The target is barstar (barnase inhibitor) from Corynebacterium.

Target sequence: MSVGRAYVAFDLDQVPHGDIQDFLHWFDLAAEFDDDSGTTTPELTRWYEALRAQYQPTPGWDGTKYFVARDFVWARISDAAAEDTARQLARELGVGFYITGDSTIKVELPDGTVIA

Starting nanobody, numbered sequentially along the chain: QVQLVESGGGLVQPGGSLRLSCAASGFNFDFFDMNWVRQPPGKGLEWVSDISSFGDSTTYADSVEGRFTIIRDNDKKMVYLQMTSLKTEDTAVYYCARGTASGLFVGTLEGLSYEGQGTQVTVSS

Computed backbone of the complex, before any changes:
């Protein structure tokens, strides 16, 4: 059960990812100002729809919940098995991958590069 | 517009207990670490406690650890501070503060955003 985790997939063209501090600064601003519009890039839409089909939203503070913004998708998924699925899917779809709430702060790029 | 509204303060005797509440609105509450800070009379702000965005990790200033508990309810967009074994040095205005979504600056005043007027806690005989 992935309590305290959210998986973030993000668009490599629009999101700074060459330096971990630039990424984290961007993420704080995006978390504050972006809207859950439900509209994003085609690749992020596929990531979101694939995860949602397998891990449907559930109520409660510890439930599965999605936030779909223009340049990223944020997914809190109760089932801890979802982490490997979300990571692999981000890699296959060519989007960046980040886990909030993890003691290890890093971004994983689809080519296997880790930014830390 | 971001709003943080603190309540639950009051006058208590040493050794007493009190629960503070913070109602949050106007931002994506689930994304952010939330904090309590306090301002003792005639002093600057002092960080008290942090709770991670999902509520599974908490940190406390040494002066309050073991006596205070930070709690959040993401469905209701509420943060609480349960205070026990209160001491005269806990007298302060208590503020709820929004932290970061990234987890930077945990345990410090840096990166905190304040919107409320605070709630007064007075511990005296």
């Amino acid at each position: 059960m992935s309590v305290g985790r959210a998986y973030v997939a993000f668009d490599l063209d629009q999101v700074p990812h060459g330096d971990i501090q630039d990424f984290l600064h961007w993420f704080d601003l995006a978390a504050e100002f972006d809207d859950d519009s439900g509209t994003t890039t085609p690749e992020l839409t596929r990531w979101y729809e694939a995860l949602r089909a397998q891990y449907q939203p559930t109520p409660g503070w510890d439930g599965t919940k999605y936030f779909v913004a223009r340049d990223f998708v944020w997914a809190r998924i109760s089932d801890a098995a979802a982490e490997d699925t979300a990571r692999q899917l981000a890699r296959e779809l060519g989007v960046g991958f980040y886990i909030t709430g993890d003691s290890t702060i890093k971004v994983e790029l689809p080519d296997g590069t880790v930014i830390a | 517009q971001v709003q943080l509204v603190e309540s639950g303060g009051g006058l208590v005797q040493p050794g007493g207990s009190l629960r503070l509440s913070c109602a949050a609105s106007g931002f994506n509450f689930d994304f952010f670490d939330m904090n309590w800070v306090r301002q003792p009379p005639g002093k600057g702000l002092e960080w008290v406690s942090d709770i991670s965005s999902f509520g599974d990790s908490t940190t406390y200033a040494d002066s309050v650890e073991g006596r205070f508990t930070i709690i959040r309810d993401n469905d209701k967009k509420m943060v609480y501070l349960q205070m026990t074994s209160l001491k005269t040095e806990d007298t302060a205005v208590y503020y709820c503060a929004r932290g970061t979504a990234s987890g930077l600056f945990v345990g410090t005043l840096e990166g905190l955003s304040y919107e409320g007027q605070g709630t007064q806690v007075t511990v005296s005989s």

All structures here are computed, and every effect on binding is a prediction rather than a measurement.

## Trial 1: T100M

T100M, in the binder's CDR3 loop, leaves predicted binding unchanged. Threonine only grazes target Asp28, whereas methionine lies against it. A charged carboxylate probably offers little reward for added nonpolar surface. The starting design remains the baseline.

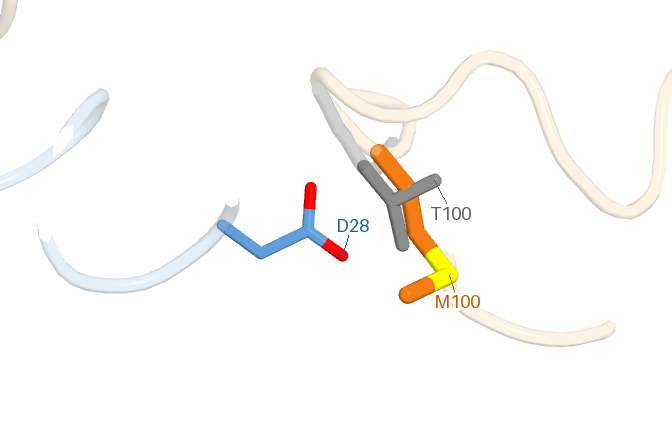
T100M beside target Asp28, with the old side chain in gray, the new one in orange and the target in blue. These views use one predicted model apiece and draw its polar contacts as dashes; the description keeps to bonds found in a majority of the models.

## Trial 2: S102K

S102K, also in CDR3, is expected to reduce affinity and is dropped. Serine hydrogen-bonds to target Asp28 through both backbone and side chain. Lysine substitutes a salt bridge, and neighboring binder Ala101 loses its own backbone bond to Asp28. Complementary charge on a long, flexible side chain seems a poor replacement for this close network.

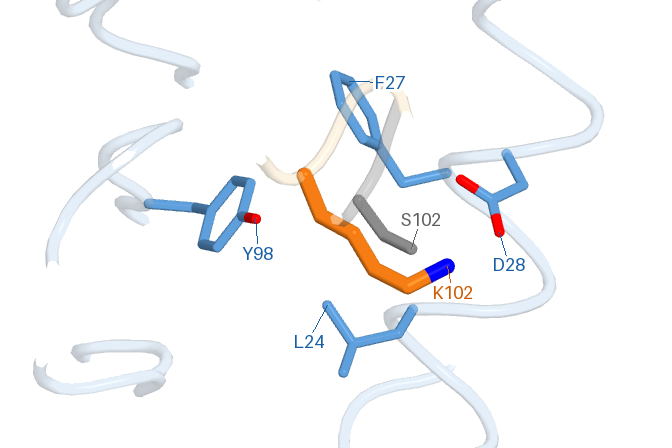
S102K with target Leu24, Phe27, Asp28 and Tyr98.

## Trial 3: F31L

The CDR1 substitution F31L outperforms the baseline in silico and is carried forward. Leucine keeps the contacts with target Ala31, Phe67 and Trp74 but gives up Phe72. Elsewhere, binder Asp56 gains a salt bridge to target Arg76, and binder Asn28 and Ser102 gain hydrogen bonds to the target backbone, although Ser102 leaves target Leu24. A less bulky hydrophobic residue may let the surrounding loops settle more comfortably.

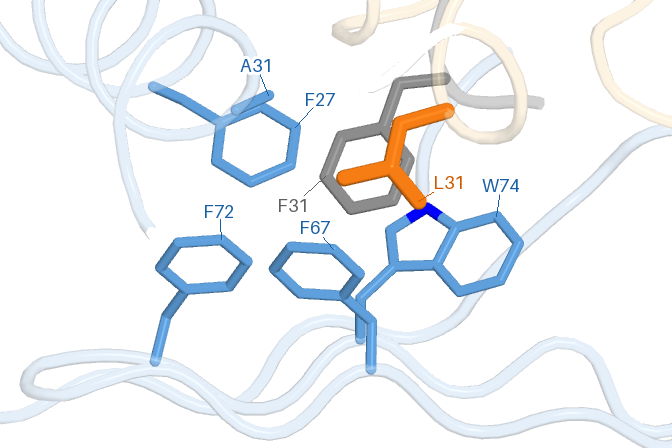
F31L among target Phe27, Ala31, Phe67, Phe72 and Trp74.

## Trial 4: L104H

L104H in CDR3 is predicted to be tolerated, without displacing the baseline. Leucine touches target Leu24 and Ile105; histidine keeps Ile105 and hydrogen-bonds to target Tyr98. The polar gain may roughly offset the lost hydrophobic contact.

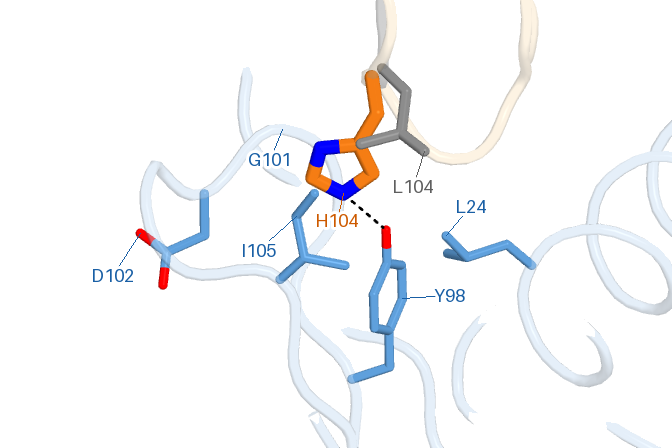
L104H near target Leu24, Tyr98 and Ile105.

## Trial 5: F32Y

With F32Y in CDR1, predicted binding is reduced, so phenylalanine stays. Both rings rest against target Ala31 and Glu32, and tyrosine adds hydrogen bonds to the backbone of target Asp28 and Glu32. However, binder Asn28 loses its bond to target Glu32, and binder Asp56 its salt bridge to target Arg76. Accommodating the hydroxyl may cost more than its bonds return.

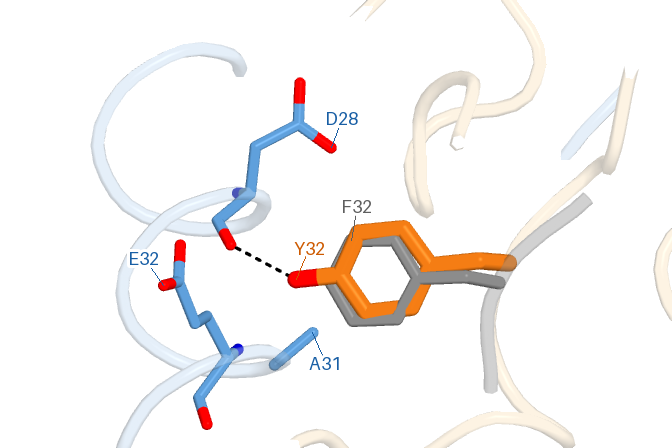
F32Y against target Asp28, Ala31 and Glu32.

## Trial 6: F27H+F54N+S102G

F27H+F54N+S102G, which alters all three CDRs, is predicted to be severely damaging and is discarded. In the baseline, binder Phe27 brushes target Glu32, binder Phe54 lies against target Lys65, Trp74 and Arg76, and the hydroxyl of binder Ser102 bonds to target Asp28. The variant cannot be placed reliably on the target, so its contacts are unknown. Losing both the Phe54 ring and the hydroxyl is a plausible cause, but no single substitution can be blamed.

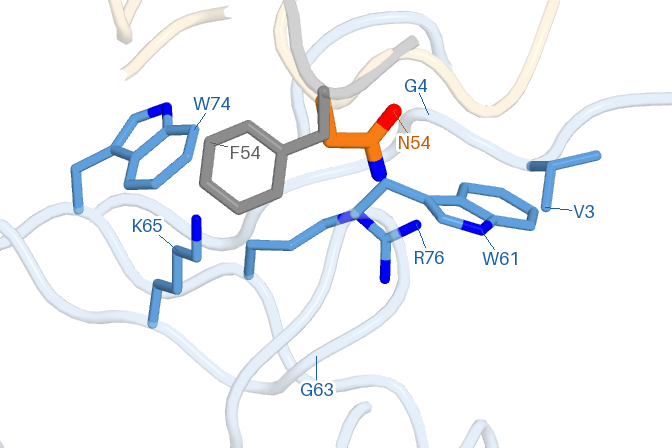
F54N laid onto the baseline pose, near target Lys65, Trp74 and Arg76.

## Trial 7: V106T

Predicted binding is unchanged by V106T, and the baseline stands. Neither valine nor the similarly shaped threonine makes a lasting target contact from this CDR3 position, which probably explains the indifference.

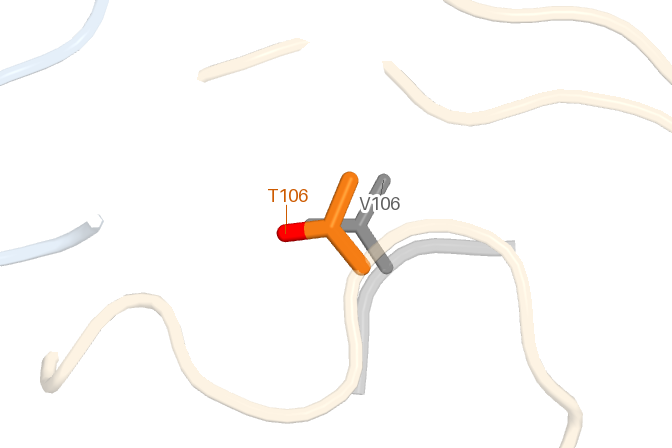
V106T, with no target residue close enough to be drawn.

## Trial 8: F105Y

F105Y, one residue earlier, performs about as well as the baseline in silico and is not kept. Phenylalanine has no stable partner on the target, and tyrosine only just reaches target Gln21, apparently too lightly to matter.

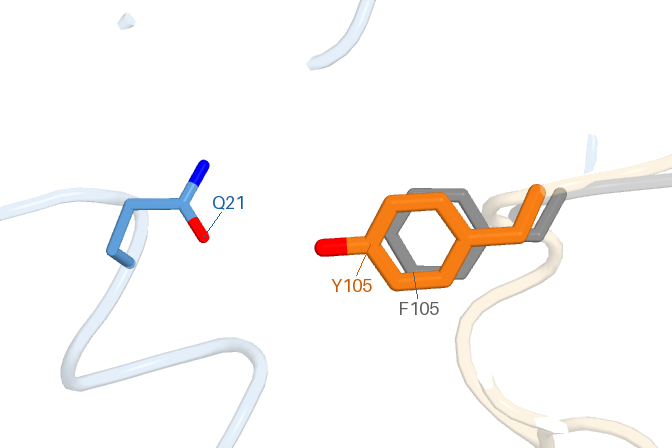
F105Y near target Gln21.

## Trial 9: N28I

N28I in CDR1 underperforms in silico, and asparagine is retained. Its amide hydrogen-bonds to the backbone of target Ala31, Glu32 and Asp34 while the residue rests on target Phe67. Isoleucine contacts target Ala31, Phe33 and Phe67, but its side chain cannot form those bonds. Extra packing, here and at nearby binder residues, does not seem to compensate for leaving polar backbone groups without their partner.

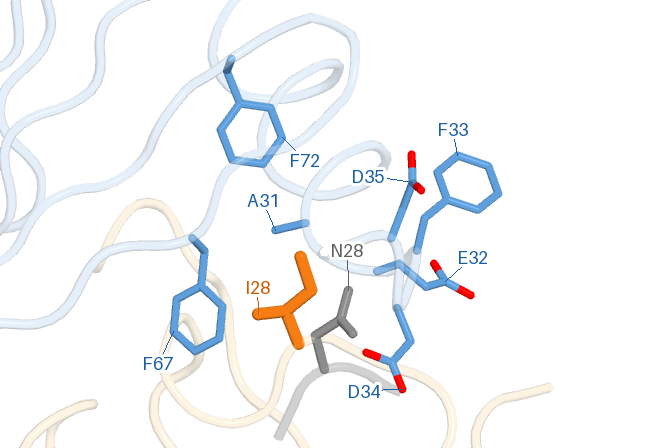
N28I beside target Ala31, Glu32, Phe33, Asp34 and Phe67.

## Trial 10: S52W+L104H+V106T

S52W+L104H+V106T is expected to enhance affinity and becomes the baseline. In CDR2, Trp52 lightly touches target Gly101, where serine had no steady contact. Binder His104 keeps target Ile105 but not Leu24, and Thr106 stays off the interface. The links from binder Asn28 to target Glu32 and from binder Asp56 to target Arg76 disappear, so neither appears essential.

These contacts do not explain the gain. L104H and V106T are each neutral alone, which points to Trp52 or to an effect of the combination.

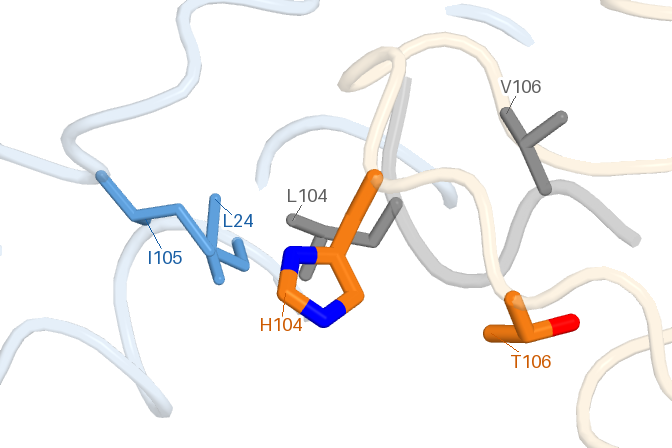
L104H and V106T, with target Leu24 and Ile105.

## Trial 11: L31V+S53M+T100H

L31V+S53M+T100H, spread across the three CDRs, reduces predicted binding and is set aside. Binder Val31 reaches target Trp74 but no longer Ala31 or Phe67, and binder Asn28 loses its bond to target Asp34. Met53, like the serine before it, only skims the target, while His100 adds a hydrogen bond to target Asp28. An underfilled hydrophobic patch around binder position 31 is a reasonable explanation, though the substitutions are not separated.

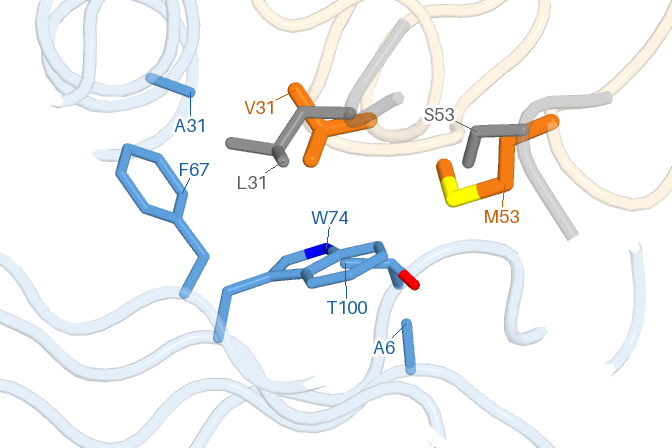
L31V and S53M, with target Ala6, Ala31, Phe67, Trp74 and Thr100.

## Trial 12: N28F+S102Y+G103S

N28F+S102Y+G103S underperforms by a wide margin in silico, leaving the baseline in place. Binder Phe28 spreads over a patch that includes target Phe33, Phe67 and Phe72, but lacks asparagine's bond to target Asp34. Binder Tyr102 leans on target Leu24 and Asp28 without serine's hydrogen bonds to the latter, and position 103 loses a faint contact with target Gly101. The combined result suggests that aromatic bulk cannot stand in for small, well-placed polar groups.

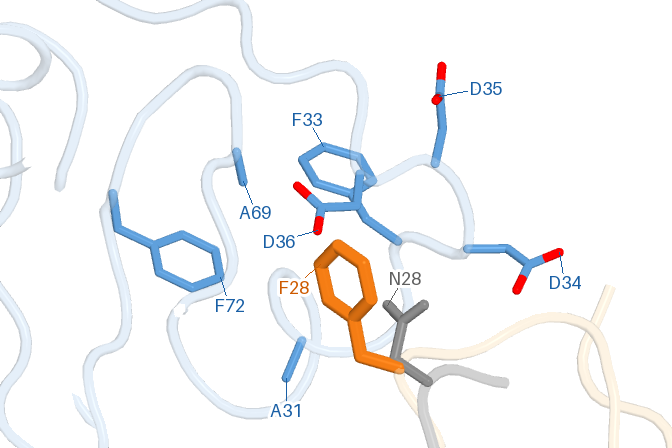
N28F with target Ala31, Phe33, Asp34, Asp35 and Phe72.

## Trial 13: L31F+G55I+T100K

L31F+G55I+T100K is predicted to be damaging and is not adopted. The restored Phe31 adds target Phe27 and Phe72 to leucine's contacts. In CDR2, Ile55 meets target Val3, where glycine brushed target Trp61. Binder Lys100 lies against target Asp28 much as threonine does, forming no salt bridge. The loss agrees with the earlier preference for leucine over phenylalanine, although the other substitutions may contribute.

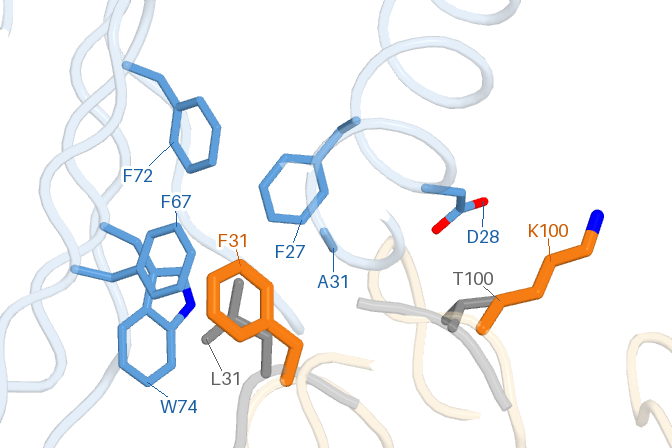
L31F and T100K, with target Phe27, Asp28, Ala31, Phe67, Phe72 and Trp74.

## Trial 14: A101G

A101G in CDR3 is expected to reduce affinity, so alanine stays. Glycine preserves the backbone hydrogen bond to target Asp28 but loses the contact with target Phe27, and binder Thr100 no longer rests on Asp28. The alanine methyl probably both covers part of the aromatic ring and restrains the loop.

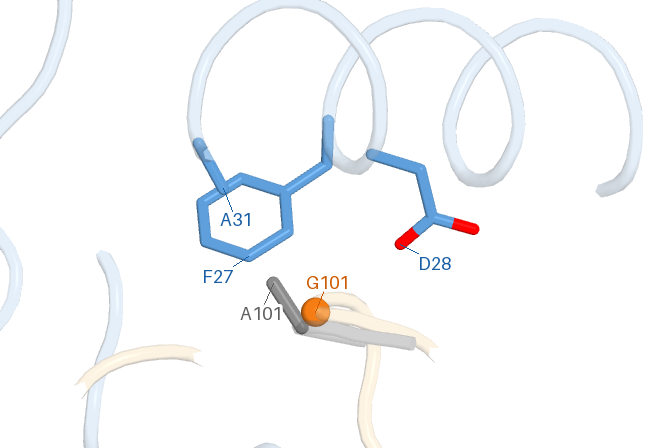
A101G beside target Phe27, Asp28 and Ala31.

## Trial 15: L31M

L31M is predicted to be tolerated but brings no advantage, and leucine remains. Methionine keeps target Ala31, Phe67 and Trp74 and also reaches Phe72. Touching Phe72 is therefore unlikely to be phenylalanine's drawback at this position; the bulk or rigidity of its ring is a better candidate.

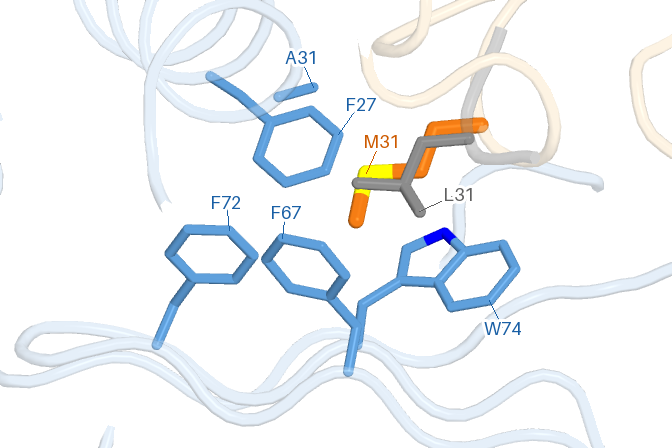
L31M among target Phe27, Ala31, Phe67, Phe72 and Trp74.

## Trial 16: F27Y

After F27Y in the binder's CDR1, predicted binding is unchanged, as is the baseline. Either ring makes only glancing contact with target Glu32, so the hydroxyl appears to have little to act on. Elsewhere, binder Asp56 comes to rest against target Trp61.

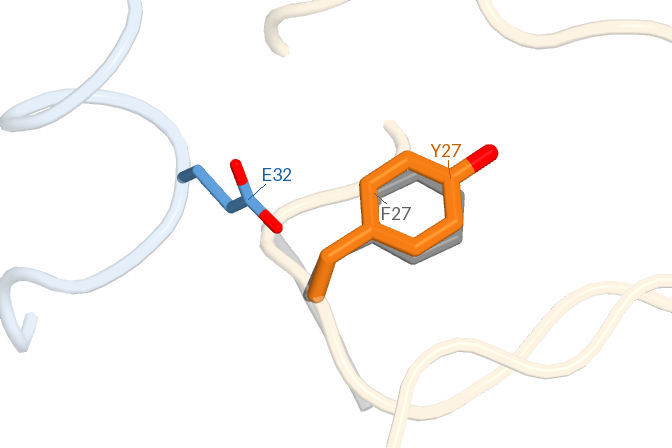
F27Y near target Glu32.

## Trial 17: F105L

F105L in CDR3 is predicted to be advantageous and is kept. Neither side chain holds a steady contact with the target. Binder Asp56 gains contact with target Trp61, but that also happens with the neutral F27Y, so the contacts leave the improvement unexplained. An indirect effect on loop shape is possible.

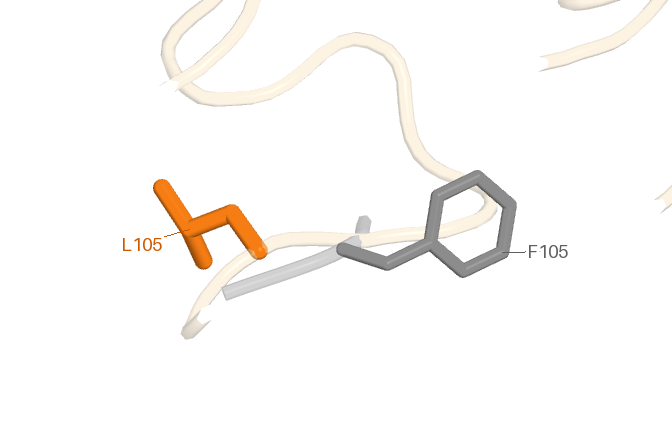
F105L, with no target residue close enough to be drawn.

## The resulting design

The best design carries F31L+S52W+L104H+F105L+V106T. It far outperforms the starting nanobody in silico, and its interface is modeled with confidence.

Final sequence: QVQLVESGGGLVQPGGSLRLSCAASGFNFDLFDMNWVRQPPGKGLEWVSDIWSFGDSTTYADSVEGRFTIIRDNDKKMVYLQMTSLKTEDTAVYYCARGTASGHLTGTLEGLSYEGQGTQVTVSS

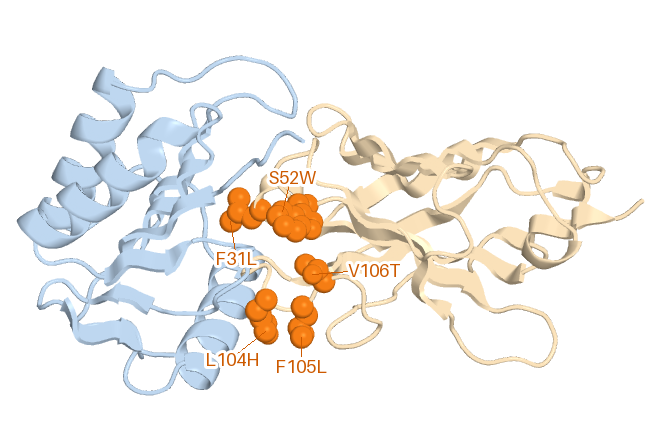
The whole final complex, with the target in pale blue, the binder in pale orange and the side chains that differ from the start as orange spheres.

## What the target favors

The predictions favor compact polar residues where the target offers closely spaced hydrogen-bond partners: binder Asn28 against the backbone of target Ala31 and Asp34, and binder Ser102 against target Asp28. Beside them, hydrophobic residues need the appropriate size. Binder Ala101 supplies a methyl to target Phe27, and leucine or methionine at binder position 31 suits the patch formed by target Ala31, Phe67 and Trp74.

Around this core, binder Phe32 covers target Ala31 and Glu32, and binder Phe54 lies against target Arg76 and its neighbors, though Phe54 is never varied alone. Salt bridges join binder Asp30 to target Lys65 and binder Arg98 to target Glu32; their contribution is untested. At the margins, the predictions favor binder Leu105, and Trp52 together with His104 and Thr106, for reasons the contacts do not reveal.

On the binder, the predictions argue against trading Asn28 or Ser102 for hydrophobic or long charged side chains, placing phenylalanine at position 31, adding a hydroxyl to Phe32, or removing the methyl of Ala101.